# An antibody Fv against FadD13, edit by edit

An aspartate at the start of a helix stood out on the target, the bacterial long-chain-fatty-acid–CoA ligase FadD13, because both chains of the starting antibody Fv converged on it. Around it lay a mixture of charged and hydrophobic side chains. Every structure and binding outcome described here came from prediction, and none was measured.

Target sequence: MIISGGVNIYPQEIENVLITHPLVADVAVIGVPDDDMGEAVKAVVQLVDRVEPNDRLAAQLIDYCRPQLATYKCPRSVDFVDELPRDPNGKLYKRLLRDRYWSDHESRVI

Starting design: VH: QVQLVQSGAEVKKPGASVKVSCKASGYTFTIYRIHWVRQAPGQGLEWMGYIYPYRGRTKYAQNFQDRVTMTRDTSISTAYMELSRLRSDDTAVYYCARTLSFFFTGGTLAYWGQGTTVTVSS VL: DIVMSQSPSSLSASVGDRVTITCKSSQSLFLNDIYGNDLAWYQQKPGKSPKLLIYWASNRESGVPDRFSGSGSGTDFTLTISSLQPEDFATYYCQQSYSGVTFGQGTKLEIK

Here is the predicted structure of the unmutated complex.
């Protein structure tokens, strides 16, 4: 569960939309630190093979969500990874993903 | 705190190869793309490509596709760029650069190495 | 490939002057209303690495003085230095990463 601007946001709802995009092979939605909202919605996306990540595609995936989700639920940012950290049963290791992500954010914020 | 430290100047003959290293510190090496950009004497900046160190995924500029190889060694947080079949017009300063944040997959480059001068002369 | 054209190629100016450098792209760099335009500006002094000044067309990088500002949208972009300082004499580059990566040819700013 993500809390953005005091509102509860459930990652699965956003993941269910994004996974339907033809270029998305896998997706995880997490909260990241945001000075204004407490947390902001981020989608971490694994693209289908041979598709190169780029800023246009990140923007397009956000726009893909807009007609299907309330505005406050749409991702504020998208990042691309080669592979999401899942166990053998397919369960996402969200803590592992967030920890690498947030430790670098802390370094940046000084 | 973020630093990119490149290997020293190289002098090469036409037809040879050069491999430039870029040692990163002060951040999580595996989650930021490293771009390579060169600058011939008196000329502008020319993008060569990037590597994403986590799994070594690369993207090369069309002009370098058949001559460049970008690699990394995650155990020592070091990226490498190798340019083969050198020509005199490959004489340039070669820079490595890290993207602004891991949120960006493009080429906005916030942290730059000091540059490595490669001179190709007969 | 997206061609980036800067204007002027060089200019001479005095300390205290207001300076404007333009950059035109061969296609729109607009991503969406959240990300804006995928355009960056860099400063490079002789013998030094480039330094990021502006990203997303108008966002100033941390530690960059307030006198630097970026504006523009679509295909037309401007870097403005409101009151030129001695340390601002350098070459300035725009850069797109909307599709691949390309730099403008540079604008050399010299002391008059």
């Amino acid at each position: 569960m993500i809390i953005s601007g005091g509102v509860n946001i459930y990652p699965q709802e956003i993941e269910n939309v994004l996974i339907t995009h033809p270029l998305v092979a896998d997706v995880a939605v997490i909260g990241v630190p945001d000075d204004d909202m407490g947390e902001a919605v981020k989608a971490v996306v694994q693209l289908v093979d041979r598709v190169e990540p780029n800023d246009r595609l990140a923007a397009q995936l956000i726009d893909y969500c807009r007609p299907q989700l309330a505005t406050y639920k749409c991702p504020r940012s998208v990042d691309f990874v080669d592979e999401l950290p899942r166990d053998p049963n397919g369960k996402l290791y969200k803590r592992l993903l967030r920890d690498r992500y947030w430790s670098d954010h802390e370094s940046r914020v000084i | 705190q973020v630093q990119l430290v490149q290997s020293g100047a190289e002098v090469k003959k036409p037809g040879a190869s050069v491999k430039v290293s870029c040692k990163a510190s002060g951040y999580t090496f595996t989650i930021y793309r490293i771009h390579w950009v060169r600058q011939a004497p008196g000329q502008g900046l020319e993008w060569m490509g990037y590597i994403y160190p986590y799994r070594g995924r690369t993207k090369y500029a069309q002009n370098f596709q058949d001559r460049v190889t970008m690699t990394r060694d995650t155990s020592i947080s070091t990226a490498y760029m190798e340019l083969s079949r050198l020509r005199s017009d490959d004489t340039a300063v070669y820079y490595c650069a890290r993207t602004l944040s891991f949120f960006f997959t493009g080429g906005t480059l916030a942290y730059w190495g000091q540059g490595t001068t490669v001179t190709v002369s007969s | 490939d997206i061609v980036m054209s800067q204007s002027p190629s060089s200019l001479s100016a005095s300390v205290g002057d207001r300076v404007t450098i333009t950059c035109k792209s061969s296609q729109s760099l607009f991503l969406n209303d959240i990300y804006g335009n995928d355009l960056a500006w860099y400063q490079q002094k002789p013998g030094k690495s480039p330094k990021l000044l502006i990203y997303w067309a108008s966002n100033r990088e941390s530690g960059v003085p307030d006198r630097f500002s970026g504006s523009g949208s679509g295909t037309d972009f401007t870097l403005t230095i409101s009151s030129l300082q001695p340390e601002d004499f350098a070459t300035y580059y725009c850069q797109q990463s909307y599709s691949g990566v390309t730099f403008g040819q540079g604008t050399k700013l010299e002391i008059k």

Binder residues are labelled heavy or light, and numbering is sequential along each chain, without an antibody numbering scheme.

## Trial 1: Heavy L100A and light N32H

Heavy L100, in CDR-H3, only grazed target R108. Light N32, in CDR-L1, rested against target A59 and hydrogen-bonded to its backbone and to target D63. With alanine and histidine in their places, predicted binding was far weaker than for the starting design.

The variant could not be placed reliably on the target. Histidine may have fitted the asparagine's partners poorly, but the two edits were not separated.

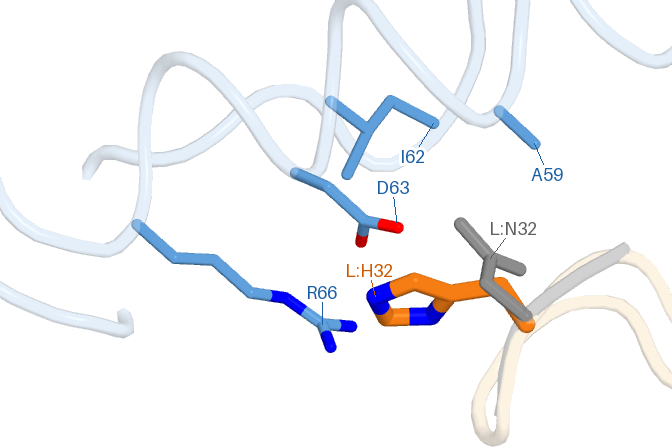
Light N32H, overlaid on the earlier pose near target A59, I62, D63 and R66, with the old side chain gray, the new one orange and target residues blue. Each close-up shows one of several predicted models, with close polar atoms joined by dashes; the text counts only contacts that most of the models share.

## Trial 2: Heavy R55K and light I34W

In CDR-H2, heavy R55 lay against target D82 and formed a salt bridge with target E83, while light I34 touched target R66. The modelled interface scarcely changed in quality, so the starting design stayed.

Lysine kept the contact with target D82 but lost the bridge, and tryptophan spread across target I62, R66 and R76. A loss and a gain may have cancelled, or neither mattered much.

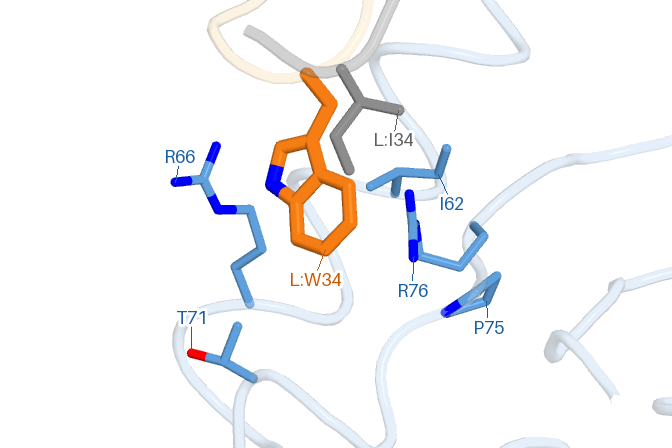
Light I34W beside target I62, R66 and R76.

## Trial 3: Heavy L100I and light S99Y

Both original residues made only glancing contacts, heavy L100 with target R108 and light S99, in CDR-L3, with target R56. The predicted effect was positive, and both edits were carried forward.

Tyrosine packed against target R56, whereas isoleucine found no steady partner, and heavy F102 lost its contact with target D104. An aromatic ring suits arginine's flat, charged end, which makes the tyrosine a plausible contributor, although it was never tested alone.

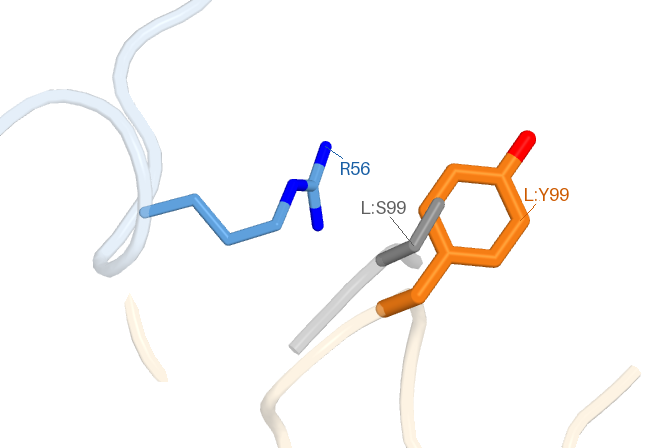
Light S99Y beside target R56.

## Trial 4: Light Y35K

Light Y35, in CDR-L1, nestled among target A58, A59, I62 and S77 and hydrogen-bonded to the backbone of target V78. The lysine variant was predicted to bind far worse than the best design so far.

No dependable pose emerged. A flexible, charged chain was probably a poor substitute for a ring on this largely nonpolar patch.

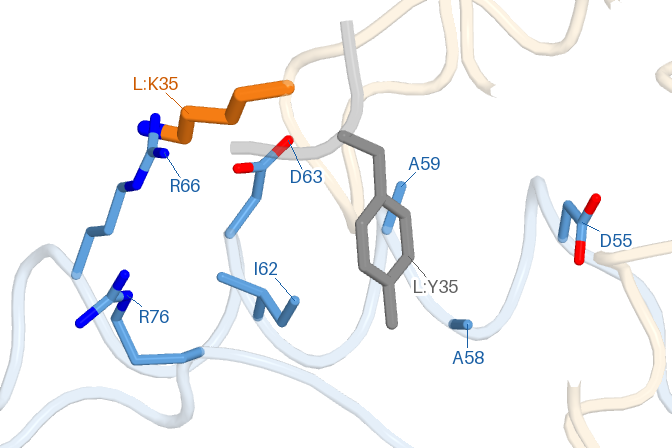
Light Y35K, overlaid on the earlier pose near target A58, A59 and I62.

## Trial 5: Light Y35R

Arginine replaced the same tyrosine, which spanned the target's helix and neighbouring strand. This edit was expected to hurt severely and was dropped.

Again the binder's position was uncertain. Arginine offers a flat group and hydrogen-bond donors, but these apparently could not replace a neutral aromatic ring. Nearby target R66 and R76 may also have disfavoured a positive charge.

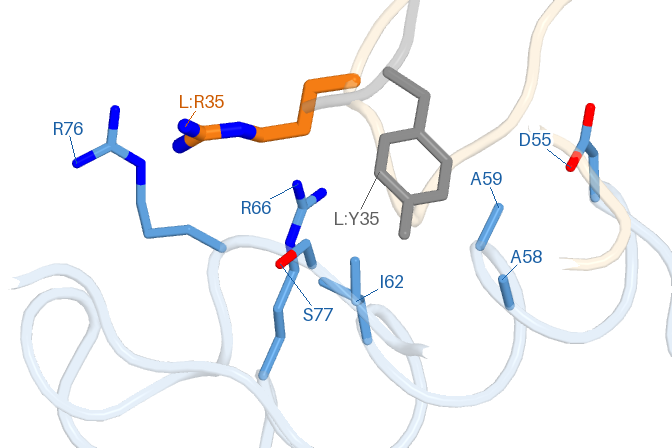
Light Y35R, overlaid on the earlier pose near target I62, R66, R76 and S77.

## Trial 6: Heavy I31D

Heavy I31, in CDR-H1, leaned against target R100. With aspartate there, the modelled interface improved, and this became the best design so far.

The new carboxylate formed a salt bridge with target R100, so charge pairing was the likely benefit. Elsewhere, light L31 gained contact with target A59 and light W56 with target D55, while heavy Y54 lost its packing and heavy R55 its salt bridge at target D82.

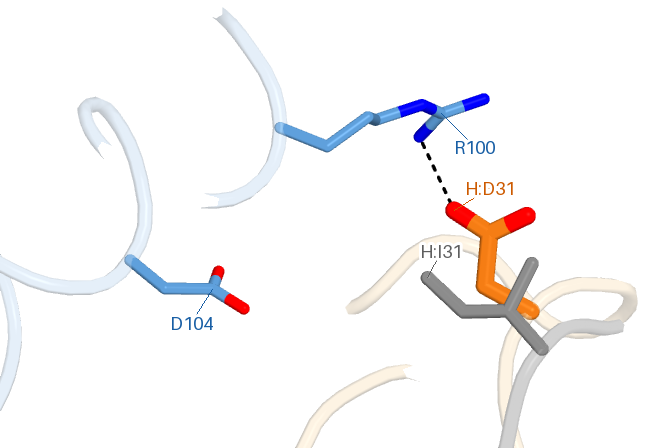
Heavy I31D beside target R100 and D104.

## Trial 7: Light S62H

Light S62, in CDR-L2, had no consistent contact with the target. Histidine left predicted binding about the same and was not kept.

It just brushed target R108, and heavy D31 added packing against target R100. The edited position was probably too peripheral to matter much.

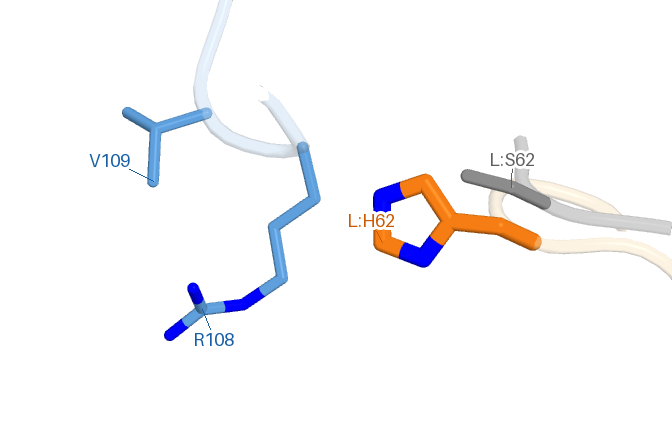
Light S62H near target R108 and V109.

## Trial 8: Heavy Y32H and light N32W

Heavy Y32, in CDR-H1, hydrogen-bonded to target D104, and light N32 to target D63 and the backbone of target A59. The predicted effect of replacing both was strongly negative.

The binder shifted, with histidine making no steady contact and tryptophan lying against target I62 and R76. Heavy K59 and T105 gained polar interactions, but heavy Y50, heavy F102 and light L31 each lost a contact. Tryptophan's bulk may have forced the move, though either edit could have contributed.

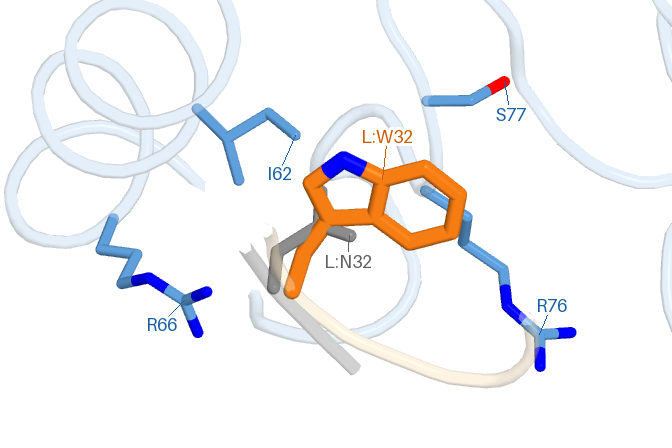
Light N32W near target I62, R66 and R76, with the old binder overlaid on the new pose.

## Trial 9: Heavy I100Q and heavy T105S

In the best design so far, heavy I100 hydrogen-bonded through its backbone to target R108, and heavy T105 touched target P53 and F80. Together these CDR-H3 edits were expected neither to help nor to hurt, and were left behind.

Glutamine preserved the backbone bond, which needs no particular side chain. Serine traded threonine's packing for a hydrogen bond to target D79, perhaps an even exchange.

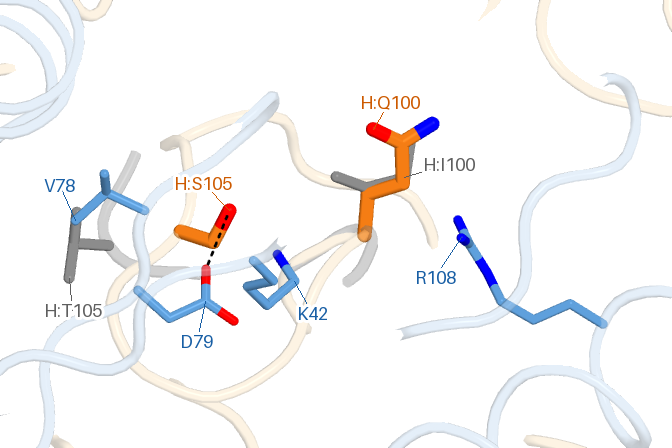
Heavy T105S and I100Q near target V78, D79 and R108, with the old binder overlaid on the new pose.

## Trial 10: Heavy T105S and light Y35F

Heavy T105 sat against target P53 and F80, while light Y35 combined ring packing with its bond to the backbone of target V78. The modelled interface deteriorated sharply.

Phenylalanine kept the ring contacts but had no hydroxyl for that bond. Serine merely grazed target F80, without the bond to target D79 seen in trial 9. Its tolerance in that trial points towards the missing tyrosine hydroxyl as the cause, although neither edit was isolated.

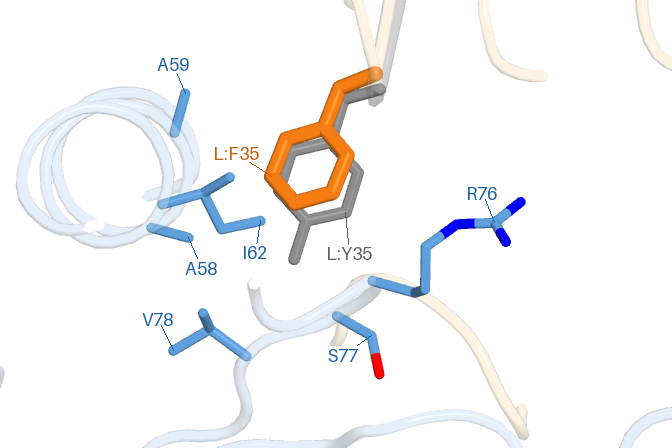
Light Y35F among target A58, A59, I62, S77 and V78.

## Trial 11: Heavy R57P and heavy F102M

Heavy R57, in CDR-H2, formed a salt bridge with target D82, and heavy F102, in CDR-H3, rested on target R100 and Y101. The variant was predicted to bind about as well as the best design so far, which stayed in place.

Methionine retained both contacts, suggesting that an aromatic ring was unnecessary there. Proline lost the bridge, possibly offset by a new one between heavy K59 and target E52.

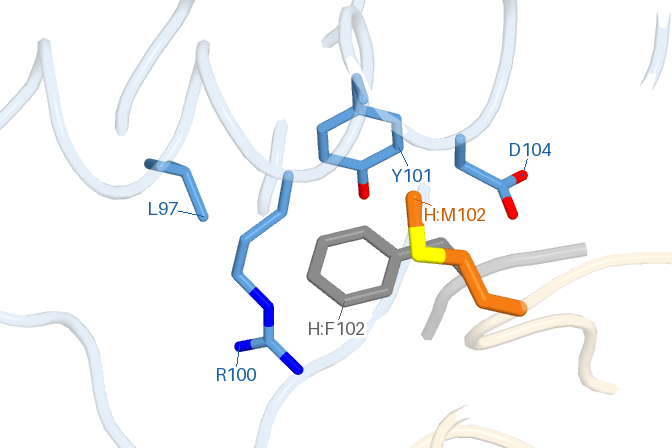
Heavy F102M beside target L97, R100 and Y101.

## Trial 12: Heavy Y54V

Heavy Y54, in CDR-H2, only skimmed target D82 and E83. The predicted effect was neutral, and valine was not adopted.

It still brushed target D82, while light W56 lost contact with target D55. The tyrosine had probably contributed little in this design.

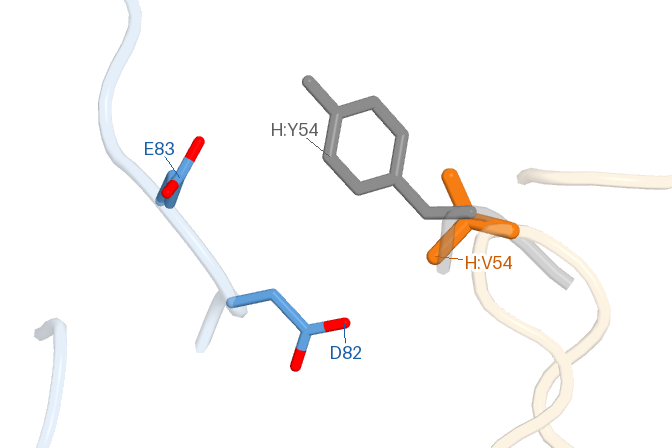
Heavy Y54V near target D82 and E83.

## Trial 13: Heavy Y52G and light N32T

Heavy Y52, in CDR-H2, pressed against target D82, and light N32 held the target's helix at A59 and D63. Predicted binding became far weaker.

Glycine made no lasting contact, and threonine bonded to the backbone of target R76 instead. Despite new CDR-L3 contacts, heavy Y50 lost its hydrogen bond to target E52 and light D33 its bridge to target R66. Removing the ring, releasing the helix or both could explain the result.

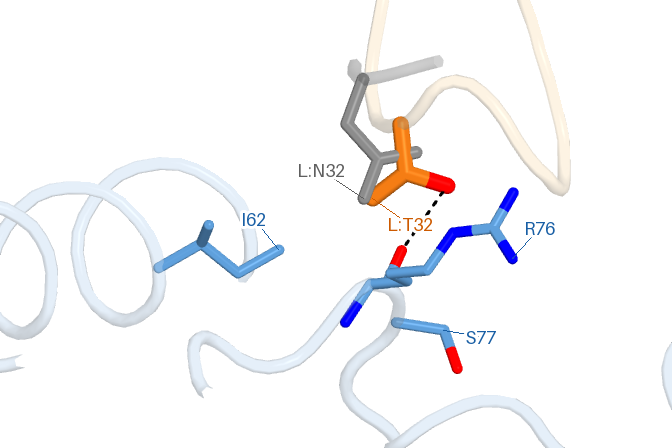
Light N32T near target I62, R76 and S77, with the old binder overlaid on the new pose.

## Trial 14: Light S97H and light Y98E

In CDR-L3, light S97 hardly reached target D55, while light Y98 packed against target R56 and bonded to it through its own backbone. This pair was predicted to bind far worse.

Histidine nevertheless hydrogen-bonded to target D55, and glutamate formed a salt bridge with target R56. Light L31, I34 and Y99 lost packing against target A59, I62 and R56, respectively. Those losses, along with the cost of stripping water from polar groups, may have outweighed the new bonds.

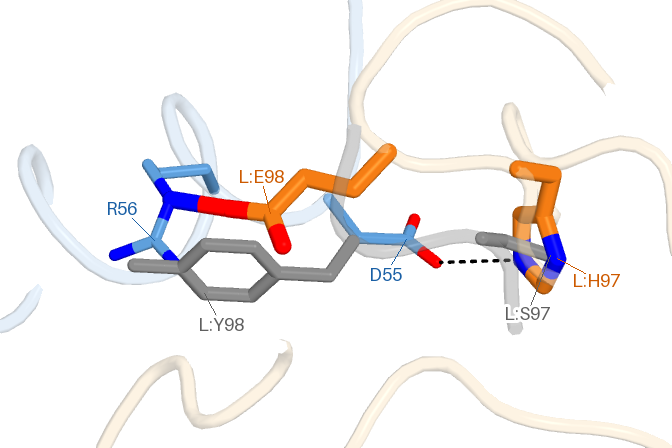
Light Y98E and S97H beside target D55 and R56.

## Trial 15: Heavy F102P

Heavy F102 lay against target R100 and Y101. With proline in its place, predicted binding was stronger, and the edit was kept.

Proline touched only target Y101, but neighbouring heavy S101 gained hydrogen bonds to the backbone of target R108 and I110. Proline restricts backbone motion and may have shaped CDR-H3 to meet the target's tail, outweighing contacts lost by heavy Y50 and light W56.

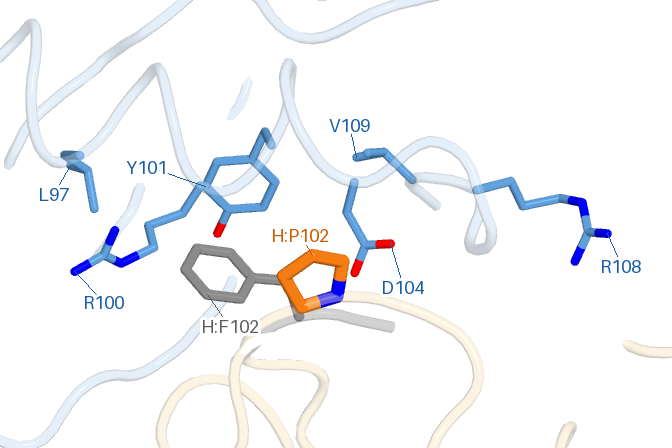
Heavy F102P near target R100, Y101, R108 and V109.

## The final design and what the target wants

The best design overall came from trial 15 and carried heavy I31D, L100I and F102P with light S99Y. It was predicted to bind far better than the start, with a confidently modelled interface.

Final design: VH: QVQLVQSGAEVKKPGASVKVSCKASGYTFTDYRIHWVRQAPGQGLEWMGYIYPYRGRTKYAQNFQDRVTMTRDTSISTAYMELSRLRSDDTAVYYCARTISPFFTGGTLAYWGQGTTVTVSS VL: DIVMSQSPSSLSASVGDRVTITCKSSQSLFLNDIYGNDLAWYQQKPGKSPKLLIYWASNRESGVPDRFSGSGSGTDFTLTISSLQPEDFATYYCQQSYYGVTFGQGTKLEIK

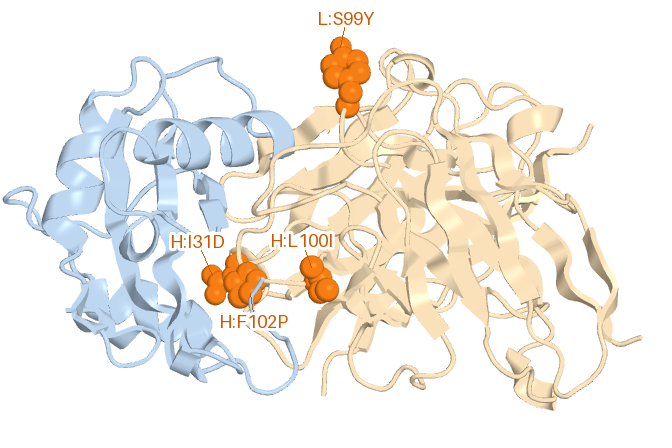
The whole final complex, with the target pale blue, the binder pale orange and side chains that differ from the start as orange spheres.

The predictions favoured a CDR-L1 that gripped the target's helix and adjacent strand, with tyrosine at light 35 for packing and a backbone bond, and asparagine at light 32 for target A59 and D63. Every variant altering either fared far worse, although light N32 was never edited alone. Tyrosines at light 98 and 99 suited target R56, while heavy T105 and G106 hydrogen-bonded to target D55.

On the heavy chain, the predictions also favoured aspartate at 31 opposite target R100, and proline at 102 beside a serine that bonded to the target's tail. Heavy 54, 55 and 57 and light 34 and 62 tolerated the replacements tried. The models argued against a positive charge at light 35 and, less directly, against removing its hydroxyl or sacrificing established light-chain packing for new polar bonds.